Q: A tyrosine on a strand, flanked by loops and helices, marks this site on a DUF1462 family protein from Syntrophomonadaceae.

The target is: MTDERVLVEVFNGTQVPSGCDCTSCPSASGCGPATSQQEMANKLTEDLREAFGSQVEVRYIDVDKEGLDNYPVMSQVLQRGYPYPITVINGEPRYAGGIMVAEVKQSITQILGKQE

The starting binder, a nanobody, is: QVQLQESGGGLVQAGGSLRLTCALSERTISSYNLGWFRQPPGKEREFVASLNSYSGITHYTDSVKGRFTISRDNAENTLYLQMNSLKTEDTAVYYCAADRIVVGPGGGLYDYWGQGTQVTVSS

A model of the two together, with the target as the first chain:
């Protein structure tokens, strides 16, 4: 059985932990163009599947629908002021404030190179 | 809980070179987004350069492009800033910084900071 697959999770939404507001925490994607975030997430999914096939799985998490209760690490990241969208790779938050397709692809390349 | 220690600052003539070194306390330099910042006299701290260890991509503020080079040595667990063709406007306290999350050039919160090293460029 393989733990070789890289899991990429993109968290997007407007919900932040208590004690934050738009002035003290960077407002998440709810203050920016929401439709472009979904389009960028779709592009990320297509690019990663083209480059890595079944070695990568991509999930998009709408925090406003799912809430933060099941994502305590994400609550901590948001409390520090990192803006949506936040990209998590193999459980570790790596990118915030945008979907950085080229940087995510190169991160996965480095992870997969170490596994071989 | 990584700790950062800068060294290599000092007094140098304009046109000269210096190499700043930032030693990390943990053998995990490849697990960070790494940056150099500087604070000129009487001004706010400003971004100089970054190295995204997750992708290998570097970024530089416009005023140092072509003169400064950020690099790392994973075996020595060390981050470098090579500063060439120094100008009096490069006079500042230089800080290395580390973050686990990349926001973009100079945009991260950088949870971990060194104490700073003074660079003085005389004309």
């Amino acid at each position: 059985m393989t733990d070789e697959r890289v899991l990429v999770e993109v968290f997007n939404g407007t919900q932040v932990p208590s004690g934050c507001d738009c002035t003290s925490c960077p407002s998440a994607s709810g203050c920016g163009p929401a439709t472009s975030q979904q389009e960028m997430a779709n592009k990320l999914t297509e690019d990663l599947r083209e480059a890595f096939g079944s070695q990568v799985e991509v999930r998009y998490i709408d925090v406003d629908k799912e809430g933060l209760d099941n994502y305590p690490v994400m609550s901590q990241v948001l409390q520090r002021g990192y803006p949506y969208p936040i990209t998590v790779i193999n459980g570790e938050p790596r990118y915030a404030g945008g979907i950085m397709v080229a940087e995510v692809k190169q991160s996965i390349t480095q992870i997969l190179g170490k596994q071989e | 809980q990584v700790q950062l220690q800068e060294s290599g600052g000092g007094l140098v003539q304009a046109g000269g070179s210096l190499r700043l070194t930032c030693a990390l306390s943990e053998r995990t330099i490849s697990s960070y987004n790494l940056g150099w910042f500087r604070q000129p006299p009487g001004k706010e701290r400003e971004f100089v350069a970054s190295l995204n260890s997750y992708s290998g991509i570097t970024h530089y503020t416009d005023s140092v492009k072509g003169r400064f080079t950020i690099s790392r040595d994973n075996a020595e667990n060390t981050l470098y800033l090579q500063m060439n063709s120094l100008k009096t406007e490069d006079t500042a306290v230089y800080y290395c910084a580390a973050d686990r999350i990349v926001v973009g050039p100079g945009g991260g919160l950088y949870d971990y900071w060194g104490q700073g090293t003074q660079v003085t460029v005389s004309s």

How should I read the comparisons?

A: Structures and outcomes alike come from computation, not measurement. Each design mutates the template, the best binder so far. Numbering is sequential along each chain, not an antibody scheme.

Q: Is the I57Y, G104P design predicted to bind the target more strongly?

A: Yes, it is predicted to, and becomes the template. In CDR2, Ile57 touches only target Glu103, while the broader Tyr57 also reaches Ala102 and Gln106 on that helix. In CDR3, Pro104 meets target Gly97, where glycine has no steady contact, and may stiffen the loop. Either mutation could be responsible.

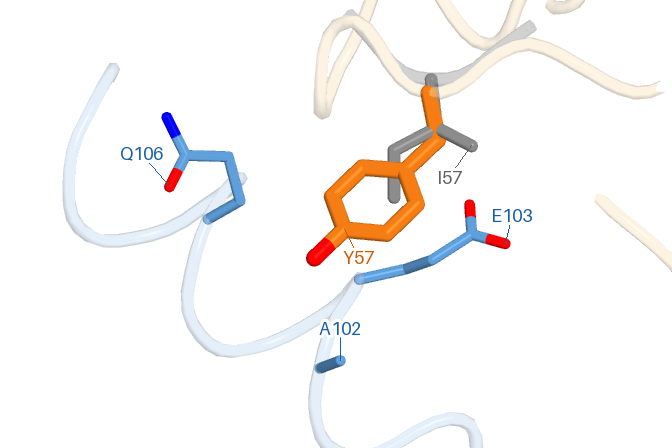
I57Y beside target Ala102, Glu103 and Gln106, with the old side chain gray, the new orange and the target blue. These views use one predicted model apiece and draw its polar contacts as dashes; only those that persist from model to model count as bonds in the text.

Q: With Y54W and S55A, does the binder become less sticky?

A: Yes, less sticky in the predictions. Trp54 keeps tyrosine's contact with target Arg94 and adds neighbouring Tyr95, but Ala55 loses serine's hydrogen bonds with target Glu103 and Gln110. That loss may outweigh the added packing.

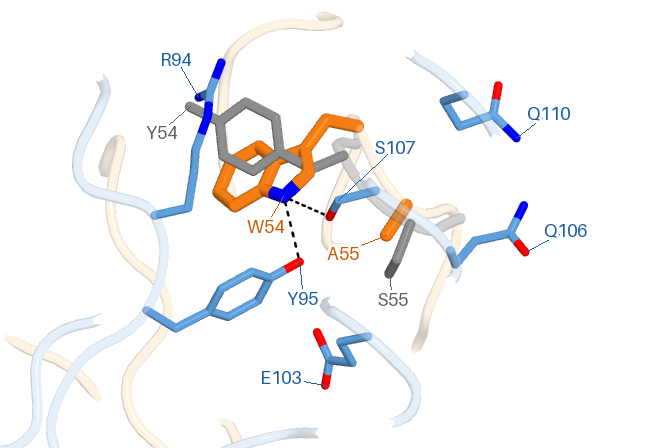
S55A and Y54W with target Arg94, Tyr95, Glu103, Gln106, Ser107 and Gln110.

Q: Assume R100Q is introduced. Is binding predicted to drop?

A: Yes, predicted to drop sharply. Arginine and glutamine both merely graze target Pro93 and Arg94, so the contacts don't explain it.

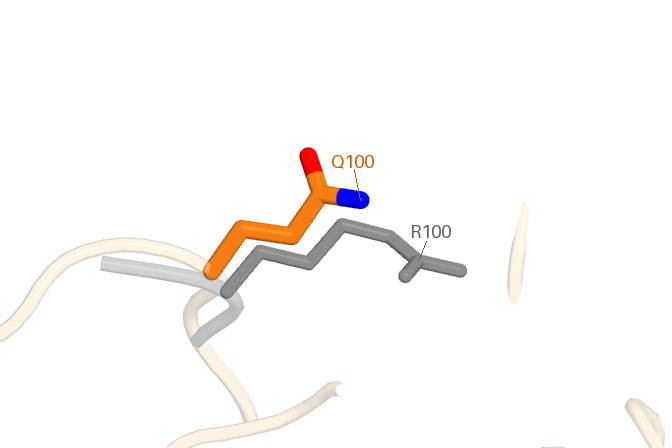
R100Q, with no target residue close enough to draw.

Q: Is the Y57I, V103G design predicted to bind more strongly?

A: No, predicted binding is comparable, so the template stays. Ile57 loses target Ala102 but keeps Glu103 and Gln106, while Gly103 gives up valine's packing against target Tyr82 and Ala96. A new backbone hydrogen bond between binder Leu109 and target Tyr82 may compensate.

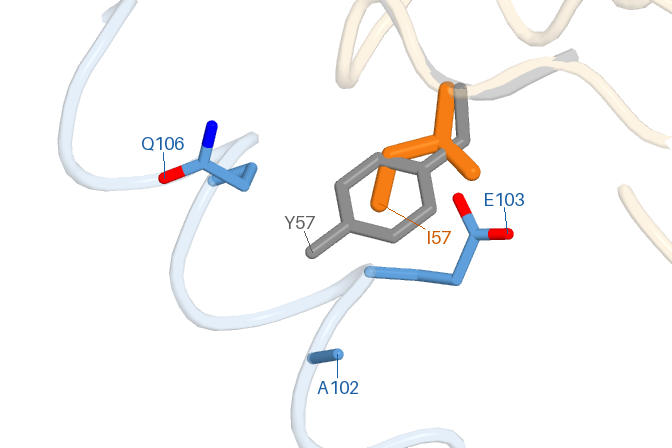
Y57I beside target Ala102, Glu103 and Gln106.

Q: With G107Y, does the binder become less sticky?

A: No, it is modelled as stickier, and Tyr107 is carried forward. Glycine has no steady partner, whereas the ring brushes target loop residues Pro83 and Gly97. Such light contact is at most a partial explanation.

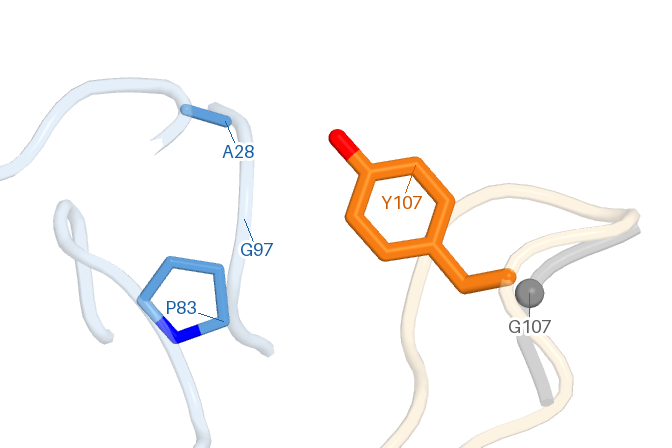
G107Y near target Ala28, Pro83 and Gly97.

Q: Assume S55I and V102I are introduced. Does predicted binding drop?

A: Yes, it is predicted to drop steeply, and the binder cannot be placed reliably. In the template, Ser55 sits against the target helix, and Val102 pairs backbones with target Arg94 and Ala96. Extra bulk might disturb either fit.

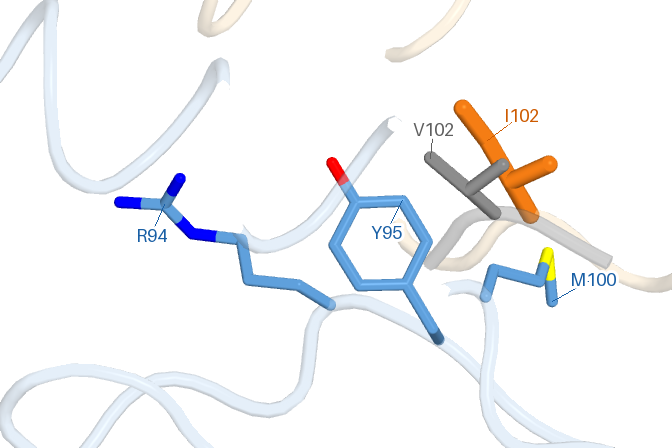
V102I beside target Arg94, Tyr95 and Met100.

Q: Is a design with Y57T, R100P, V103P and Y107D predicted to bind more strongly?

A: No, it is expected to bind far more weakly, with no dependable docking. Prolines on either side of binder residues 101 and 102 could distort their pairing with the target strand, but no mutation can be singled out.

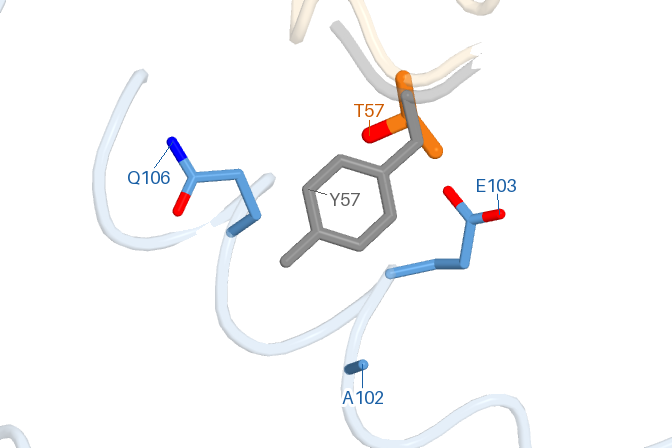
Y57T, laid onto the template's pose, near target Ala102, Glu103 and Gln106.

Q: Does V103S make the binder less sticky?

A: No, it is computed to be about equally sticky, and the template stays. Valine rests against target Tyr82 and Ala96, while serine only skims them, suggesting this packing is dispensable.

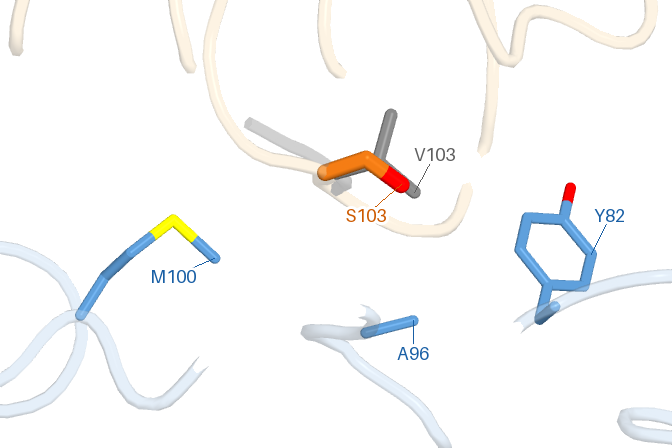
V103S with target Tyr82, Ala96 and Met100.

Q: Suppose D99S, R100Q, V102Y and V103S come together. Is binding predicted to drop?

A: No, it's predicted to rise, and all four enter the template. Tyr102 keeps valine's backbone pairing and contact with target Tyr95, and also reaches target Met100, whose flexible, nonpolar side chain suits a ring. Ser99 loses aspartate's hydrogen bond to target Tyr82, and Ser103 packs less. Tyr102 is a plausible contributor, though not isolated. R100Q, damaging alone, is tolerated in this company.

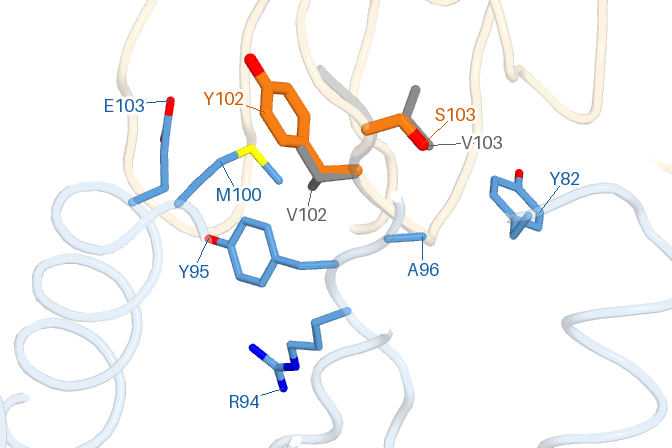
V102Y and V103S with target Tyr82, Arg94, Tyr95, Ala96 and Met100.

Q: Is the Y57H, Y107N design predicted to bind more strongly?

A: No, predicted binding is far weaker. His57 hydrogen-bonds to target Glu103 but leaves Gln106, and binder His59 loses its own bond to that glutamate. Asn107 loses the packing and hydrogen bond that Tyr107 now makes with target Gly97. Both patches may contribute.

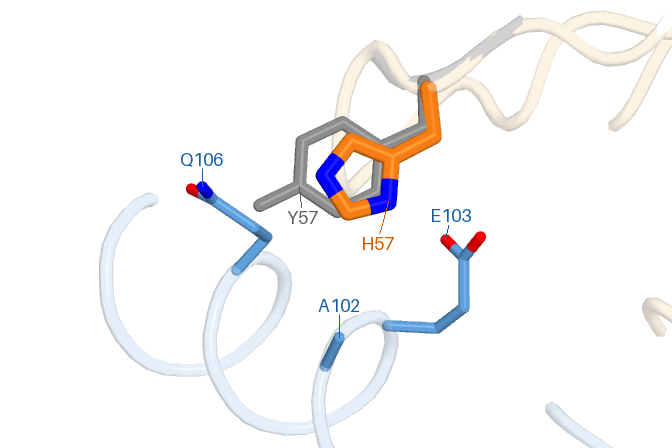
Y57H beside target Ala102, Glu103 and Gln106.

Q: With Y110G, does the binder become less sticky?

A: Yes, it is modelled as less sticky. Either residue only grazes target Tyr82, so the effect may be indirect. Glycine could loosen CDR3, and binder Leu109 does lose contact with target Pro83.

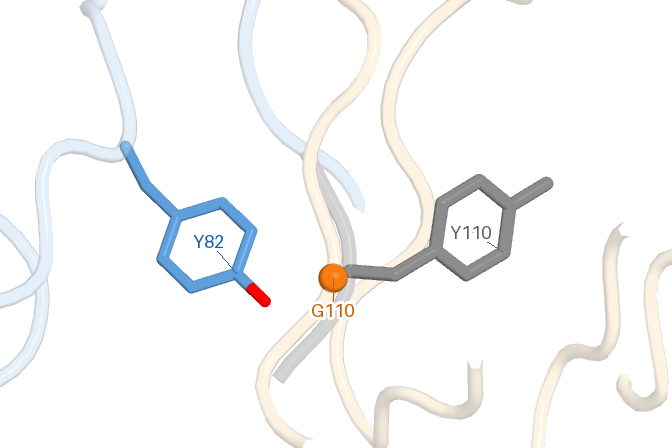
Y110G near target Tyr82.

Q: Assume N52Y and Y57F are introduced. Is binding predicted to drop?

A: Yes, a large drop is predicted. Tyr52 keeps asparagine's hydrogen bond to target Tyr95 but not the one to target Glu103, and Phe57 nearly leaves the helix. Binder Ser55 and His59 also lose their bonds to that glutamate, suggesting this polar network matters.

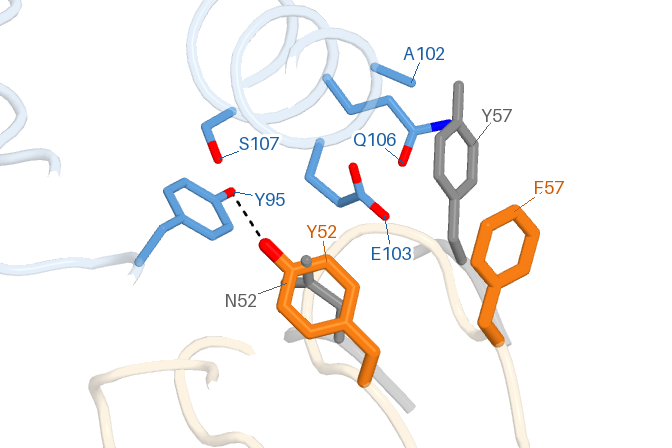
N52Y and Y57F with target Tyr95, Ala102, Glu103 and Gln106.

Q: Is the Y107L design predicted to bind more strongly?

A: No, the prediction is comparable, and Tyr107 stays. Leucine only brushes target Gly97 and cannot hydrogen-bond to its backbone as tyrosine does. A new bond from binder Ser103 to the backbone of target Ala96 may offset that.

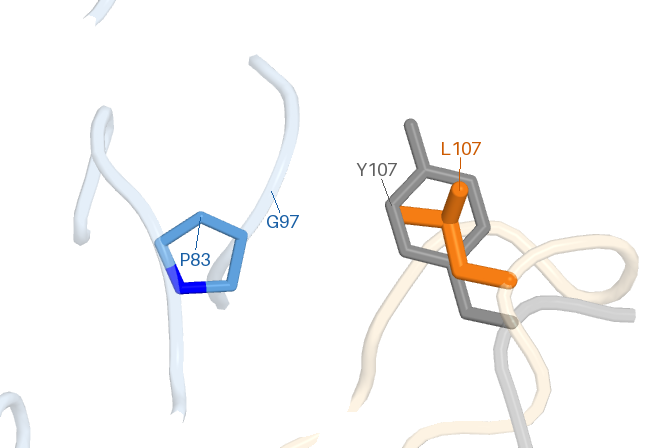
Y107L near target Pro83 and Gly97.

Q: With Y54A and Y102E, does the binder become less sticky?

A: Yes, far less sticky as modelled, and it shifts position. Ala54 loses the ring's contacts with target Arg94 and Tyr95. Glu102 keeps the backbone pairing but puts a negative charge near target Glu103, probably repelling it.

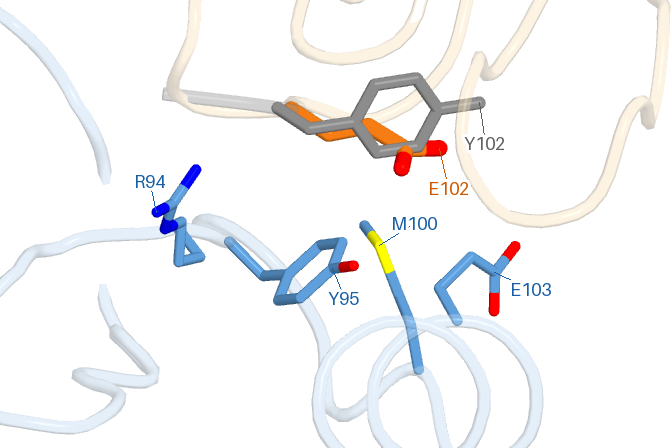
Y102E with target Arg94, Tyr95, Met100 and Glu103.

Q: Suppose Y54V and S99T are introduced. Is binding predicted to drop?

A: Yes, predicted to fall a long way. Val54 touches target Gln106 instead of Arg94 and Tyr95, and binder Asn52 and Ser55 lose hydrogen bonds. Thr99 gains one to target Tyr82, apparently too little compensation.

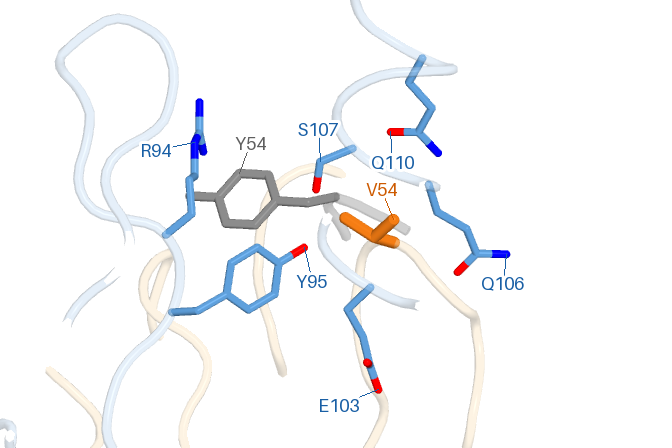
Y54V with target Arg94, Tyr95, Glu103 and Gln106.

Q: Is a design with Y54D, Y57F, Y102K and Y110H predicted to bind more strongly?

A: No, far weaker binding is predicted, with no trustworthy arrangement of the complex. Charges replace two rings that lie against target Tyr95, a plausible cause, though four mutations blur the blame.

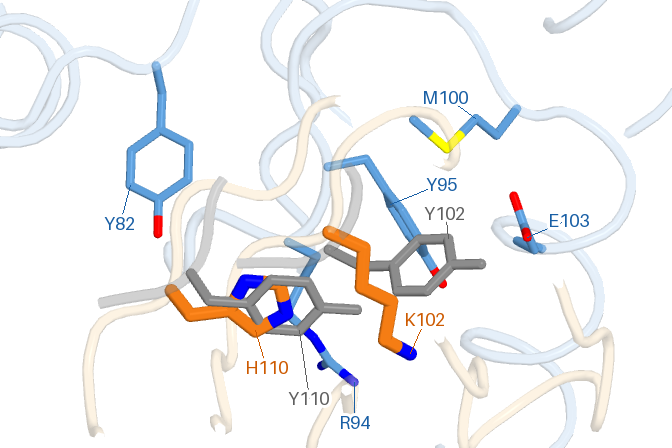
Y102K and Y110H with target Tyr82, Arg94, Tyr95, Met100 and Glu103.

Q: With S55Y and S103N, does the binder become less sticky?

A: Yes, it is expected to be much less sticky, and its placement is uncertain. Ser55 fits against target Glu103 and Gln106, where tyrosine may be too large. Binder Ser103 makes only glancing contacts, but asparagine there could also contribute.

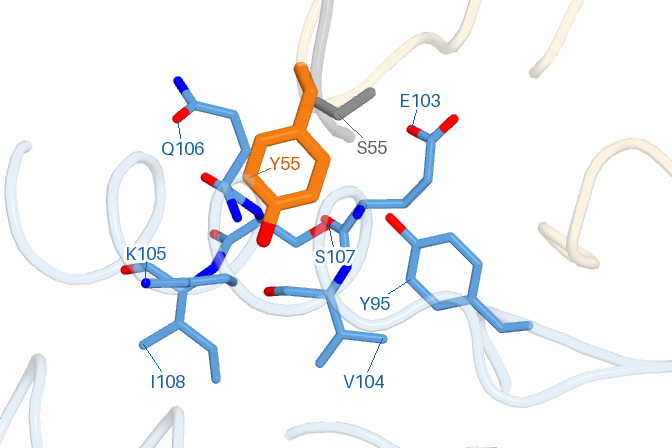
S55Y, laid onto the template's pose, near target Tyr95, Glu103, Gln106 and Ser107.

Q: Which design is best overall?

A: The one carrying I57Y, D99S, R100Q, V102Y, V103S, G104P and G107Y. It is predicted to bind far better than the start, with a confidently modelled interface.

Its sequence is: QVQLQESGGGLVQAGGSLRLTCALSERTISSYNLGWFRQPPGKEREFVASLNSYSGYTHYTDSVKGRFTISRDNAENTLYLQMNSLKTEDTAVYYCAASQIYSPPGYGLYDYWGQGTQVTVSS

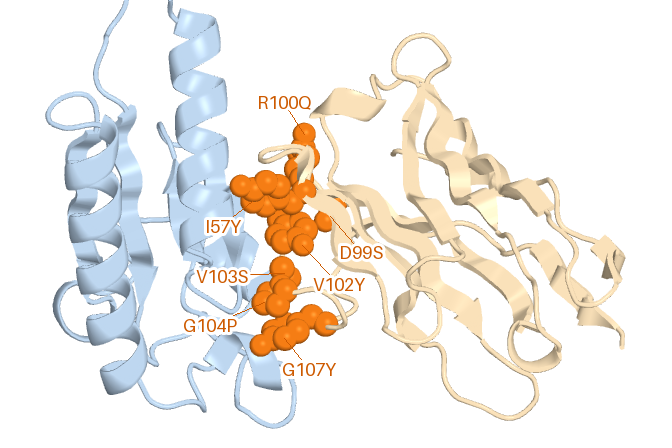
The final complex, target pale blue and binder pale orange, with side chains that differ from the start as orange spheres.

Q: What does this target want from a binder?

A: The predictions favor a CDR3 that pairs with the target strand at Arg94 and Ala96. Hydrophobic binder Ile101 nestles among target Val77, Tyr82, Pro93 and Tyr95, and a ring at binder position 102 covers target Tyr95 and Met100. Binder Pro104 and a tyrosine or leucine at 107 lie by target Gly97, binder Leu109 meets target Tyr82 and Pro83, and binder Asp111 forms a salt bridge with target Arg80. Binder position 103 tolerates small residues.

In CDR2, they favor tyrosine at 54, a packing side chain such as tyrosine at 57, and the hydrogen-bond donors Asn52, Ser55 and His59 around target Glu103. They disfavor glycine at binder position 110 and, judging only from combined mutations, bulk at 52 or 55, small residues at 54, charge at 102, and prolines at 100 and 103.